The starting design was a 72-residue minibinder modelled against a cohesin domain-containing protein from the Bacteroidota/Chlorobiota group.

Target sequence: MSQRKTYRYKNLSVAVQDNEDVTFTVDFISDVNTSYTLVDIPGNNDPEIDDEGSALLGKGSDLRSEKTIVVCDVDNLADQEDRITINFLVNGEVIVPFDKPKSEEPRPIIVLKIKFPEP

Starting design: MKIVLVILQGVTMKTVKKIRDALIKEVGAKKVDAYPSFIIFRVKDSRLMERSVEIVRSFGVTFEAEDANADN

Here is the predicted structure of the unmutated complex.
Amino acid sequence: MSQRKTYRYKNLSVAVQDNEDVTFTVDFISDVNTSYTLVDIPGNNDPEIDDEGSALLGKGSDLRSEKTIVVCDVDNLADQEDRITINFLVNGEVIVPFDKPKSEEPRPIIVLKIKFPEP
Amino acid sequence: MKIVLVILQGVTMKTVKKIRDALIKEVGAKKVDAYPSFIIFRVKDSRLMERSVEIVRSFGVTFEAEDANADN
Repeated sequence: MSQRKTYRYKNLSVAVQDNEDVTFTVDFISDVNTSYTLVDIPGNNDPEIDDEGSALLGKGSDLRSEKTIVVCDVDNLADQEDRITINFLVNGEVIVPFDKPKSEEPRPIIVLKIKFPEP
Repeated sequence: MKIVLVILQGVTMKTVKKIRDALIKEVGAKKVDAYPSFIIFRVKDSRLMERSVEIVRSFGVTFEAEDANADN
């Protein structure tokens, strides 16, 4: 019985203005059948992304009190793919260019820890 | 303290809900995001992390736990 591998990206920092809308994006370059992303932010409503897409996290001023935690669960990658390639973006800028062989772990769990400081 | 638990082997949603309920009851876990592959929650006291790990371990699941806010 094999265990899933977790890939962790710590110390990610993206400066944002107080009144700036902060949008997080999961962009699958590899073809995915099923994935799920939760973004655990300060406050009560944690955004969710099914497969790929974008979610508004809030204003920069609302995100400073604790790190934002992203968990991306890649449950089922398309059979023809031999690499798992995903761009994780904040406001259109790639913060993590994830690119790993599927043979290393076909169902990775990817954890990002992101701070949003003032510029 | 925010705690991130990654569950490394598949568990049912029923089992995850039992773990969630135990964490709420035993350590006062708040804002609990509970899914078959991960659980994210908060406790008032950093000393409750060890108790939280003991609770999850009692369900016989394989997991990794970390303090979400301690990393730089």

The binder lay with its strands against the target's strands. Binder Phe38 and Ile40 covered a largely hydrophobic patch, with acidic target residues near binder Lys2, Lys31 and Arg42 and basic ones near binder Glu64 and Glu66. All structures and outcomes here came from a prediction model rather than measurement, and real binding may differ. Residues below belong to the binder unless assigned to the target.

## Step 1: Glu66Arg/Asp67Asn

Glu66 formed salt bridges with target Arg8 and Lys113, while Asp67 only grazed that lysine. The pair amounted to a predicted downgrade to binding, and the starting design remained the current lead. Arg66 lay against target Arg8, probably replacing attraction with repulsion, and Asn67 made no lasting contact.

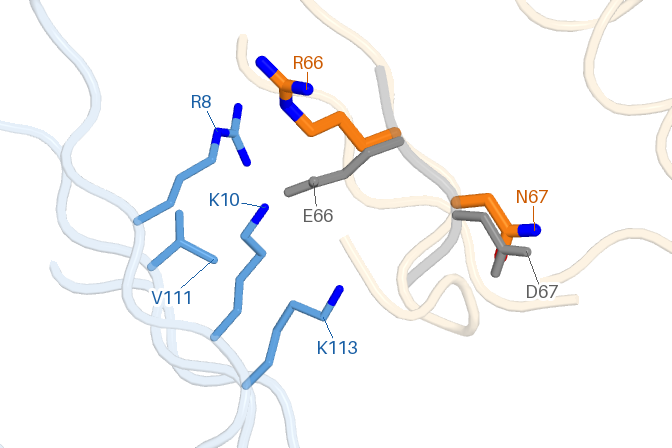
Glu66Arg/Asp67Asn near target Arg8 and Lys113, with old side chains gray, new ones orange and target residues blue. In every panel, a dashed line is a polar contact in that particular model; the text counts only contacts that most of the models share.

## Step 2: Lys31Tyr/Arg42Gly/Asn72Tyr

Lys31 paired with target Asp40 and Asp46, Arg42 paired with target Asp40 and Glu66, and Asn72 had no steady partner. Given these substitutions, predicted binding dropped. Tyr31 only rested on target Asn44, Gly42 lost contact, and Tyr72 gained a backbone hydrogen bond to target Lys10. Removing positive charge from beside an acidic patch was the likely cost.

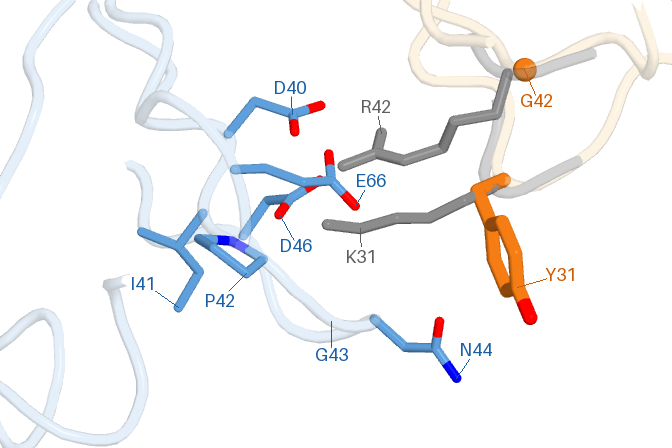
Lys31Tyr/Arg42Gly beside target Asp40, Asn44, Asp46 and Glu66.

## Step 3: Arg42Leu/Glu66Gln/Ala68Leu

Arg42 and Glu66 held salt bridges to the acidic and basic patches, and Ala68 sat on target Ile69. Once these substitutions were introduced, the design became a far weaker binder in the model. The pose shifted: Leu42 lost contact, Gln66 hydrogen-bonded to target Arg8, and Leu68 left target Ile69 for a backbone bond to target Lys113. Lost charge pairing and added bulk may both have contributed.

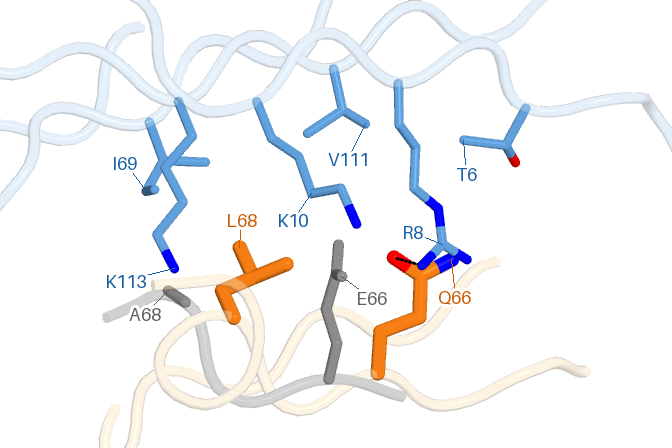
Glu66Gln/Ala68Leu near target Arg8, Ile69 and Lys113.

## Step 4: Leu8Gln/Arg42Asn

Leu8 touched target Gln3 and bonded backbone to backbone with target Arg4, while Arg42 bridged to target Asp40 and Glu66. In this binder, the pair left predicted binding essentially unaltered and was not kept. Gln8 preserved the leucine's contacts, and Asn42 made none. Arg42's salt bridges therefore seemed dispensable, pointing to the other substitutions in steps 2 and 3.

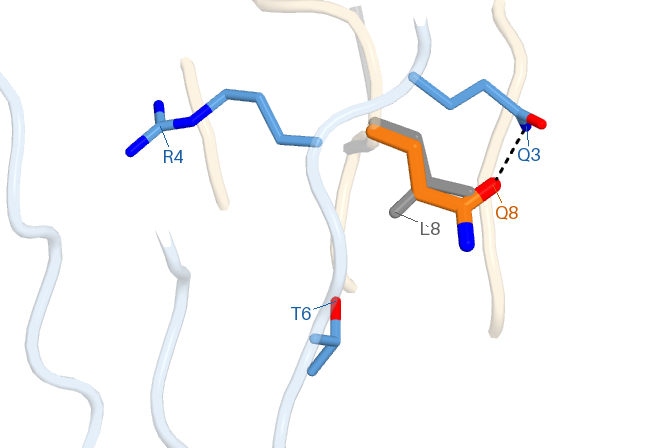
Leu8Gln beside target Gln3 and Arg4.

## Step 5: Asp33Asn/Asn69Gln

Asp33 touched target Leu38, close to the like charges of target Asp40 and Asp46. Asn69 hydrogen-bonded to the backbone of target Lys67. In a word, the prediction was better, and this became the current lead. Asn33 hydrogen-bonded to both aspartates, plausibly turning repulsion into attraction with little change in shape. Gln69 added packing against target Glu66 and Lys67, so either substitution could have helped.

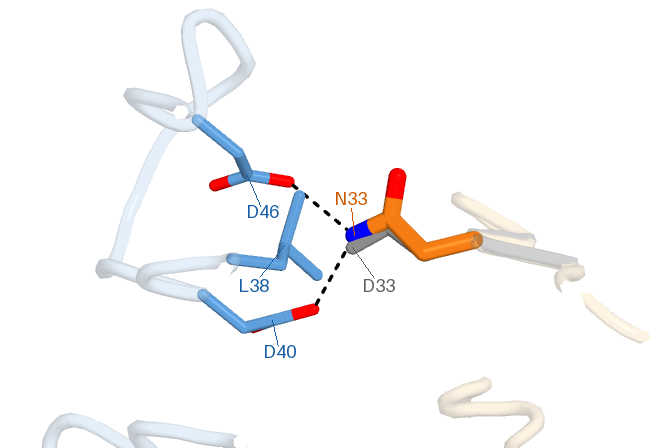
Asp33Asn beside target Leu38, Asp40 and Asp46.

## Step 6: Val6Thr/Phe38His/Gln69Asn

Val6 touched target Ile109, Phe38 covered target Tyr36, Leu38 and Val71, and Gln69 lay along target Glu66 and Lys67. The computed affinity was flagged as sharply down. Thr6 met target Thr6 and Arg8 instead, His38 retained only target Val71, and Asn69 lost the glutamine's packing. Polar side chains probably suited the hydrophobic center poorly.

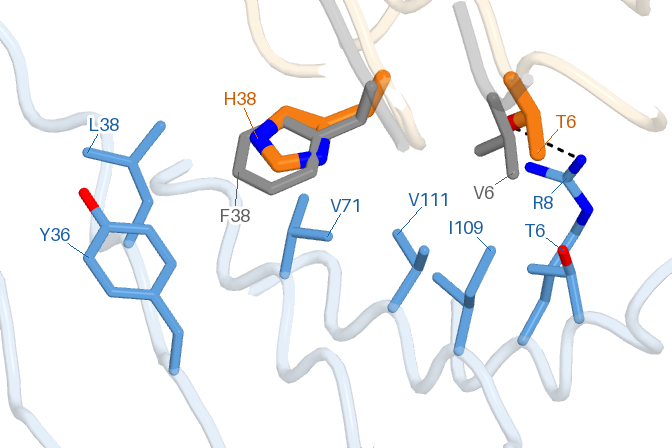
Phe38His/Val6Thr near target Arg8, Tyr36, Leu38, Val71 and Ile109.

## Step 7: Lys17Glu/Ala34Met

Neither Lys17, in the first helix, nor Ala34, in the second strand, steadily touched the target. The pair proved a large upgrade to predicted binding and gave the new current lead. The new residues made no steady contact either. Nearby, Tyr35 traded target Leu38 and Glu48 for target Asp73, and Ser37 reached target Ile109. An indirect effect was possible, but the contacts did not explain the gain.

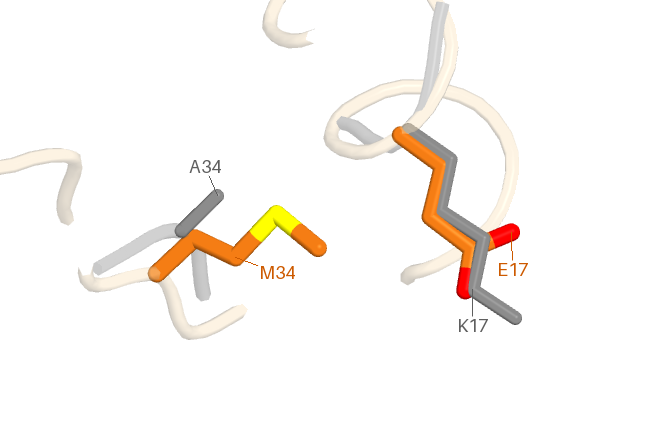
Lys17Glu/Ala34Met, with no target residue close enough to be drawn.

## Step 8: Ile7Ala/Ala68Leu

Ile7 brushed target Ile109, and Ala68 rested on target Ile69. With these substitutions, expected binding fell steeply. The model could not place the binder reliably, so no new contacts could be read. Leu68 had also featured in step 3, hinting at limited room, though shrinking Ile7 might have disturbed the fold.

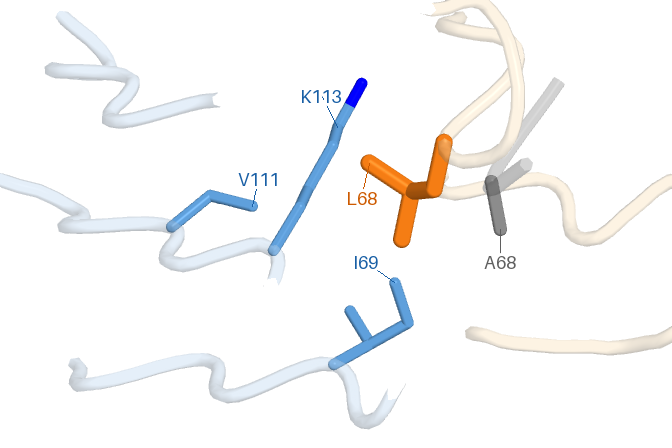
Ala68Leu near target Ile69, Val111 and Lys113.

## Step 9: Arg47Lys/Thr62Arg/Glu64Thr

Arg47 had no steady target contact, Thr62 touched target Gln3, and Glu64 paired with target Arg8. With all three replaced, the design became a weaker binder by prediction. Lys47 stayed out of contact, Arg62 only skimmed target Met1 and Gln3, and Thr64 hydrogen-bonded to target Arg8. A neutral hydroxyl was probably a poorer partner for arginine than a carboxylate.

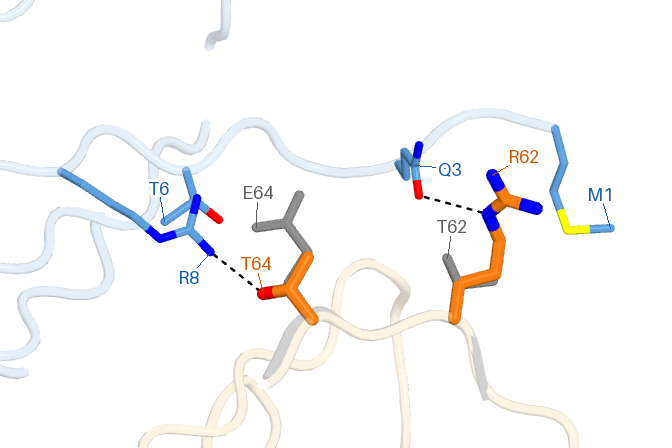
Glu64Thr/Thr62Arg near target Met1, Gln3 and Arg8.

## Step 10: Tyr35Pro/Ala68Val/Ala70Leu

Tyr35 lay on target Tyr36 and Asp73, Ala68 touched target Ile69, and Ala70 made backbone bonds to target Lys67 and Lys113. Together, the substitutions greatly reduced modelled binding. Pro35 kept only target Tyr36, Val68 additionally touched target Lys113, and Leu70 lost the bond to target Lys67. Proline lacks a backbone NH and may have distorted its strand, while the larger residues may have crowded the loop.

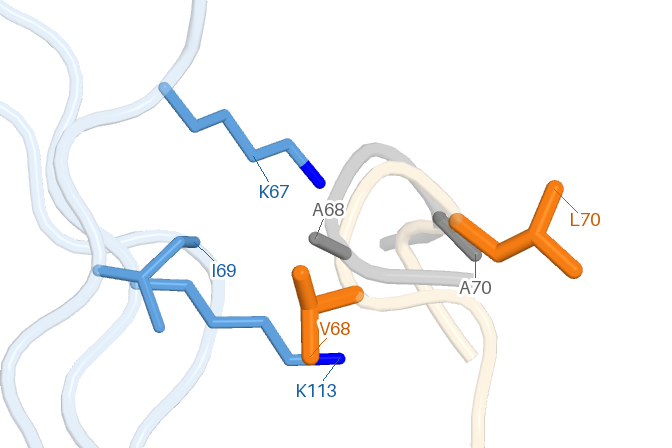
Ala68Val/Ala70Leu near target Lys67, Ile69 and Lys113.

## Step 11: Phe38Leu/Glu66Tyr

Phe38 spanned target Tyr36, Leu38 and Val71, and Glu66 now paired with target Arg8, Lys10 and Lys113. The short verdict from the model was much worse. Leu38 reached only target Val71, Tyr66 lay on target Arg8 and Lys113 without a charge, and Glu64 lost its salt bridge too. Both hydrophobic coverage and charge pairing probably suffered.

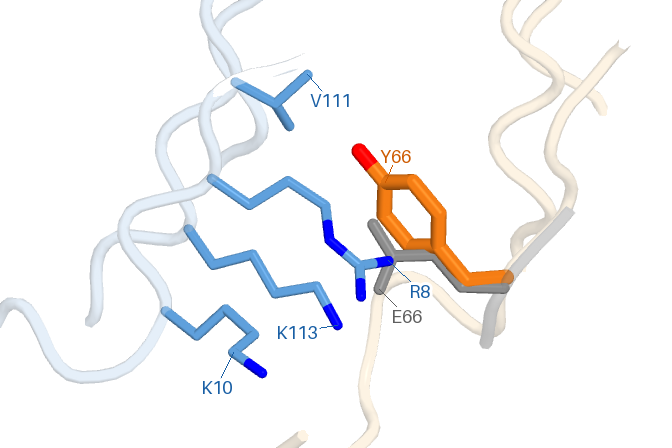
Glu66Tyr among target Arg8, Lys10 and Lys113.

## Step 12: Leu8Phe/Gln69Lys

Leu8 contacted target Gln3 and Arg4, and Gln69 contacted target Glu66 and Lys67. Predicted affinity registered as about flat, and the current lead stayed. Phe8 made no steady contact, suggesting that the leucine's contacts mattered little. Lys69 kept the glutamine's packing, perhaps because its side chain was also long and flexible.

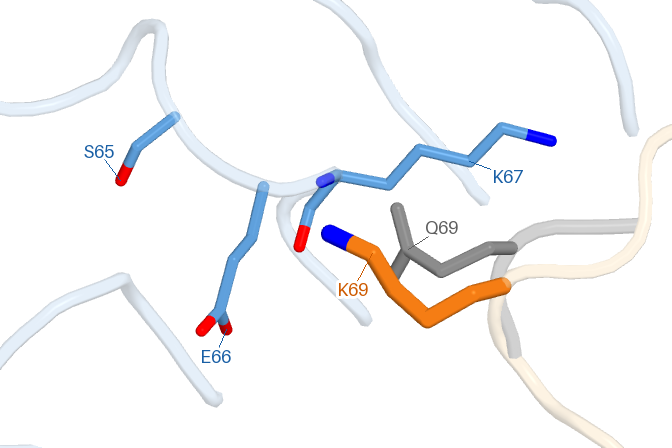
Gln69Lys beside target Glu66 and Lys67.

## Step 13: Leu8Ile/Glu66Arg

Leu8 lay by target Gln3 and Arg4, while Glu66 faced target Arg8, Lys10 and Lys113. This pair counted as a severe downgrade to expected binding. No trustworthy placement emerged. Since position 8 had tolerated glutamine and phenylalanine, the charge reversal was the likelier cause, echoing step 1.

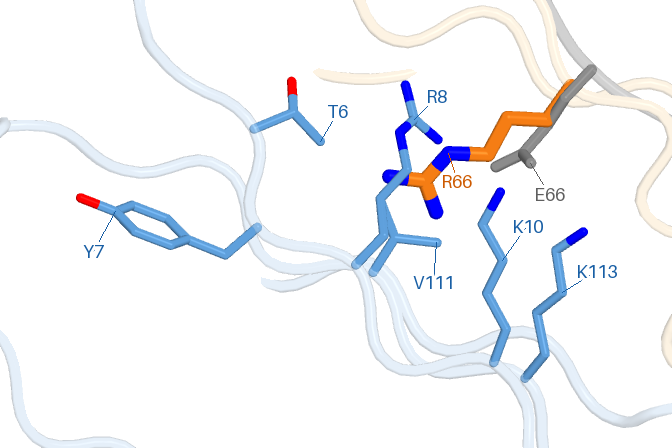
Glu66Arg, laid onto the earlier design's pose, near target Arg8, Lys10 and Lys113.

## Step 14: Phe38Tyr/Asp67Ala

Phe38 covered target Tyr36, Leu38 and Val71, and Asp67 made a backbone bond to target Lys113. Computed binding declined with these substitutions. Tyr38 lost target Tyr36, and Ala67 only grazed target Lys113. The added hydroxyl may have fitted the patch poorly, although removing an acid near the basic residues could also have mattered.

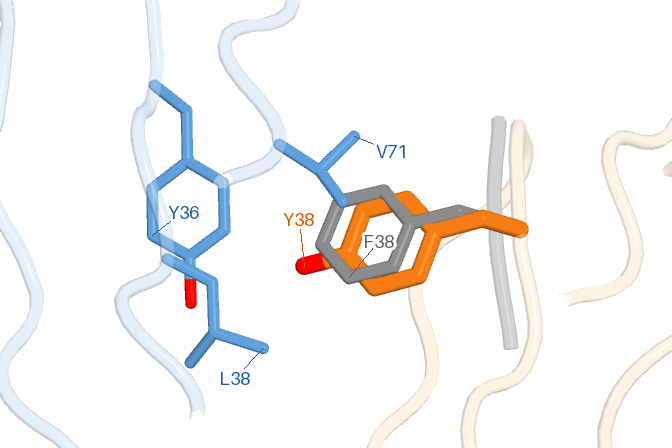
Phe38Tyr against target Tyr36, Leu38 and Val71.

## Step 15: Ile3Thr/Arg57Lys/Asp71Asn

Ile3 and Arg57 lacked steady target contacts, and Asp71 formed a salt bridge with target Lys67. Once these were changed, the design became a tighter binder in the model and took over as the current lead. Thr3 skimmed target Asp40 and Glu66, Lys57 made no contact, and Asn71 hydrogen-bonded to target Lys67. Lys2 lost its salt bridge to target Asp40, while Leu5 gained target Val71 and Val111, and Ile7 gained target Ile109. That packing might have helped, but similar gains had accompanied steps 10, 12 and 14 without improvement.

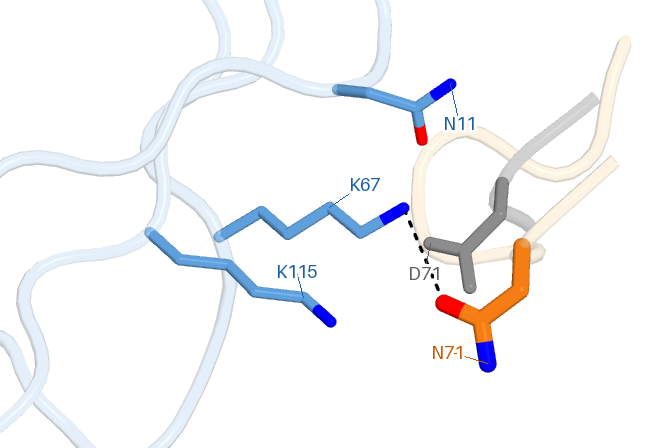
Asp71Asn near target Asn11, Lys67 and Lys115.

## Step 16: Gln9Arg/Ala68Val

Gln9 lay on target Gln3 and Arg4 and hydrogen-bonded to the latter's backbone. Ala68 touched target Ile69 and made a backbone bond to target Lys113. In this design, the pair reduced predicted binding. Arg9 lost target Arg4, possibly through repulsion, and Val68 pressed on target Ile69 and Lys113 without the backbone bond, again suggesting limited room.

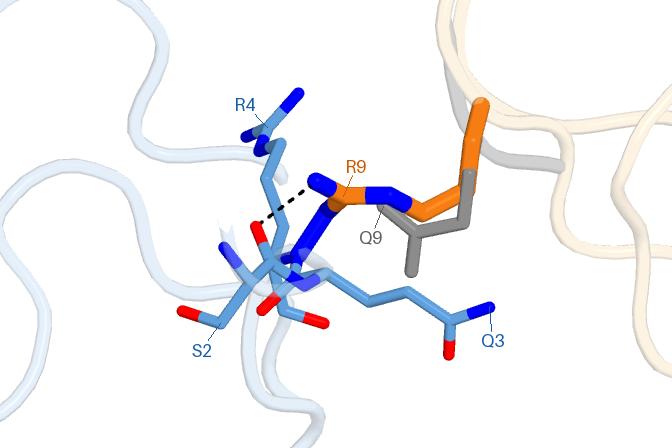
Gln9Arg beside target Gln3 and Arg4.

## Step 17: Lys31Glu/Glu66Asp/Asp67Glu

Lys31 paired with target Asp40 and Asp46 and bonded to the backbone of target Ile41 and Gly43. Glu66 bridged target Arg8 and Lys113, and Asp67 brushed the latter. Summed up briefly, the prediction was far worse. Glu31 retained only target Asn44, probably repelled by the aspartates. The shorter Asp66 reached target Arg8 but not Lys113, although Glu67 made a backbone bond to that lysine.

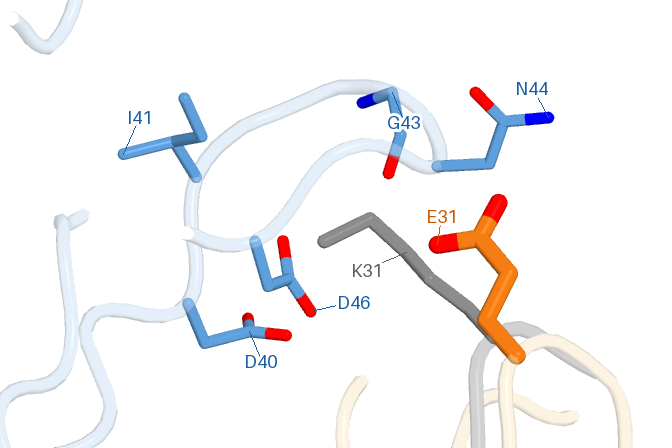
Lys31Glu near target Asp40, Asn44 and Asp46.

## Step 18: Asn33Arg/Phe38Leu

Asn33 touched target Leu38 and hydrogen-bonded to target Asp46, while Phe38 covered target Tyr36, Leu38 and Val71. The affinity forecast pointed steeply down. Arg33 gained salt bridges with target Asp46 and Glu48, but Leu38 lost target Tyr36. Giving up the aromatic ring likely outweighed the new pairing, though arginine's bulk could not be ruled out.

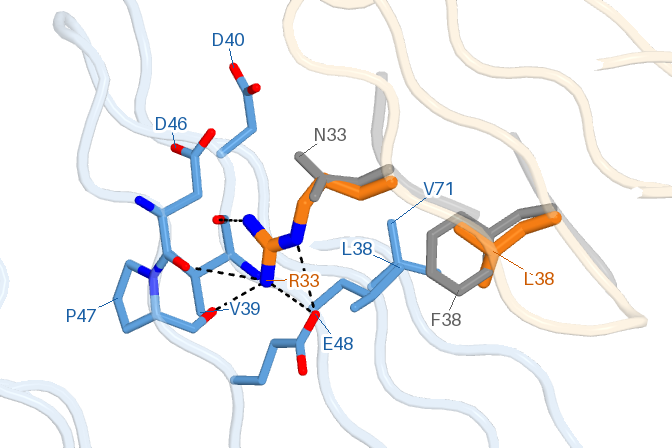
Asn33Arg/Phe38Leu near target Leu38, Asp46, Glu48 and Val71.

## What the predictions favored

The best design came from step 15 and carried Ile3Thr/Lys17Glu/Asp33Asn/Ala34Met/Arg57Lys/Asn69Gln/Asp71Asn. It had a confidently modelled interface and was predicted to bind far better than the start.

Final design: MKTVLVILQGVTMKTVEKIRDALIKEVGAKKVNMYPSFIIFRVKDSRLMERSVEIVKSFGVTFEAEDAQANN

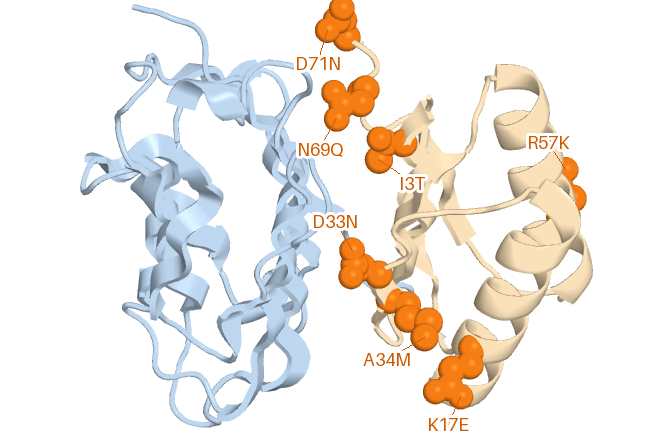
The whole final complex, with the target pale blue, the binder pale orange and side chains that differ from the start as orange spheres.

Substitutions always came in groups, so each position's role remained an inference. The predictions favored a hydrophobic center, with Phe38 over target Tyr36, Leu38 and Val71, supported by Leu5, Ile7, Tyr35 and Ile40. The target's acidic patch was best met by positive Lys31 and neutral, hydrogen-bonding Asn33, while Arg42 appeared optional. Its basic patch favored glutamates at binder positions 64 and 66, the latter long enough to reach both target Arg8 and Lys113. The binder's terminal loop did best with small alanines at 68 and 70 and a long polar residue at 69. Glu17 and Met34 were worth keeping together despite their unexplained benefit.

The predictions argued against like charges facing either patch, histidine, leucine or tyrosine in place of Phe38, proline at binder position 35, and extra bulk at binder position 68.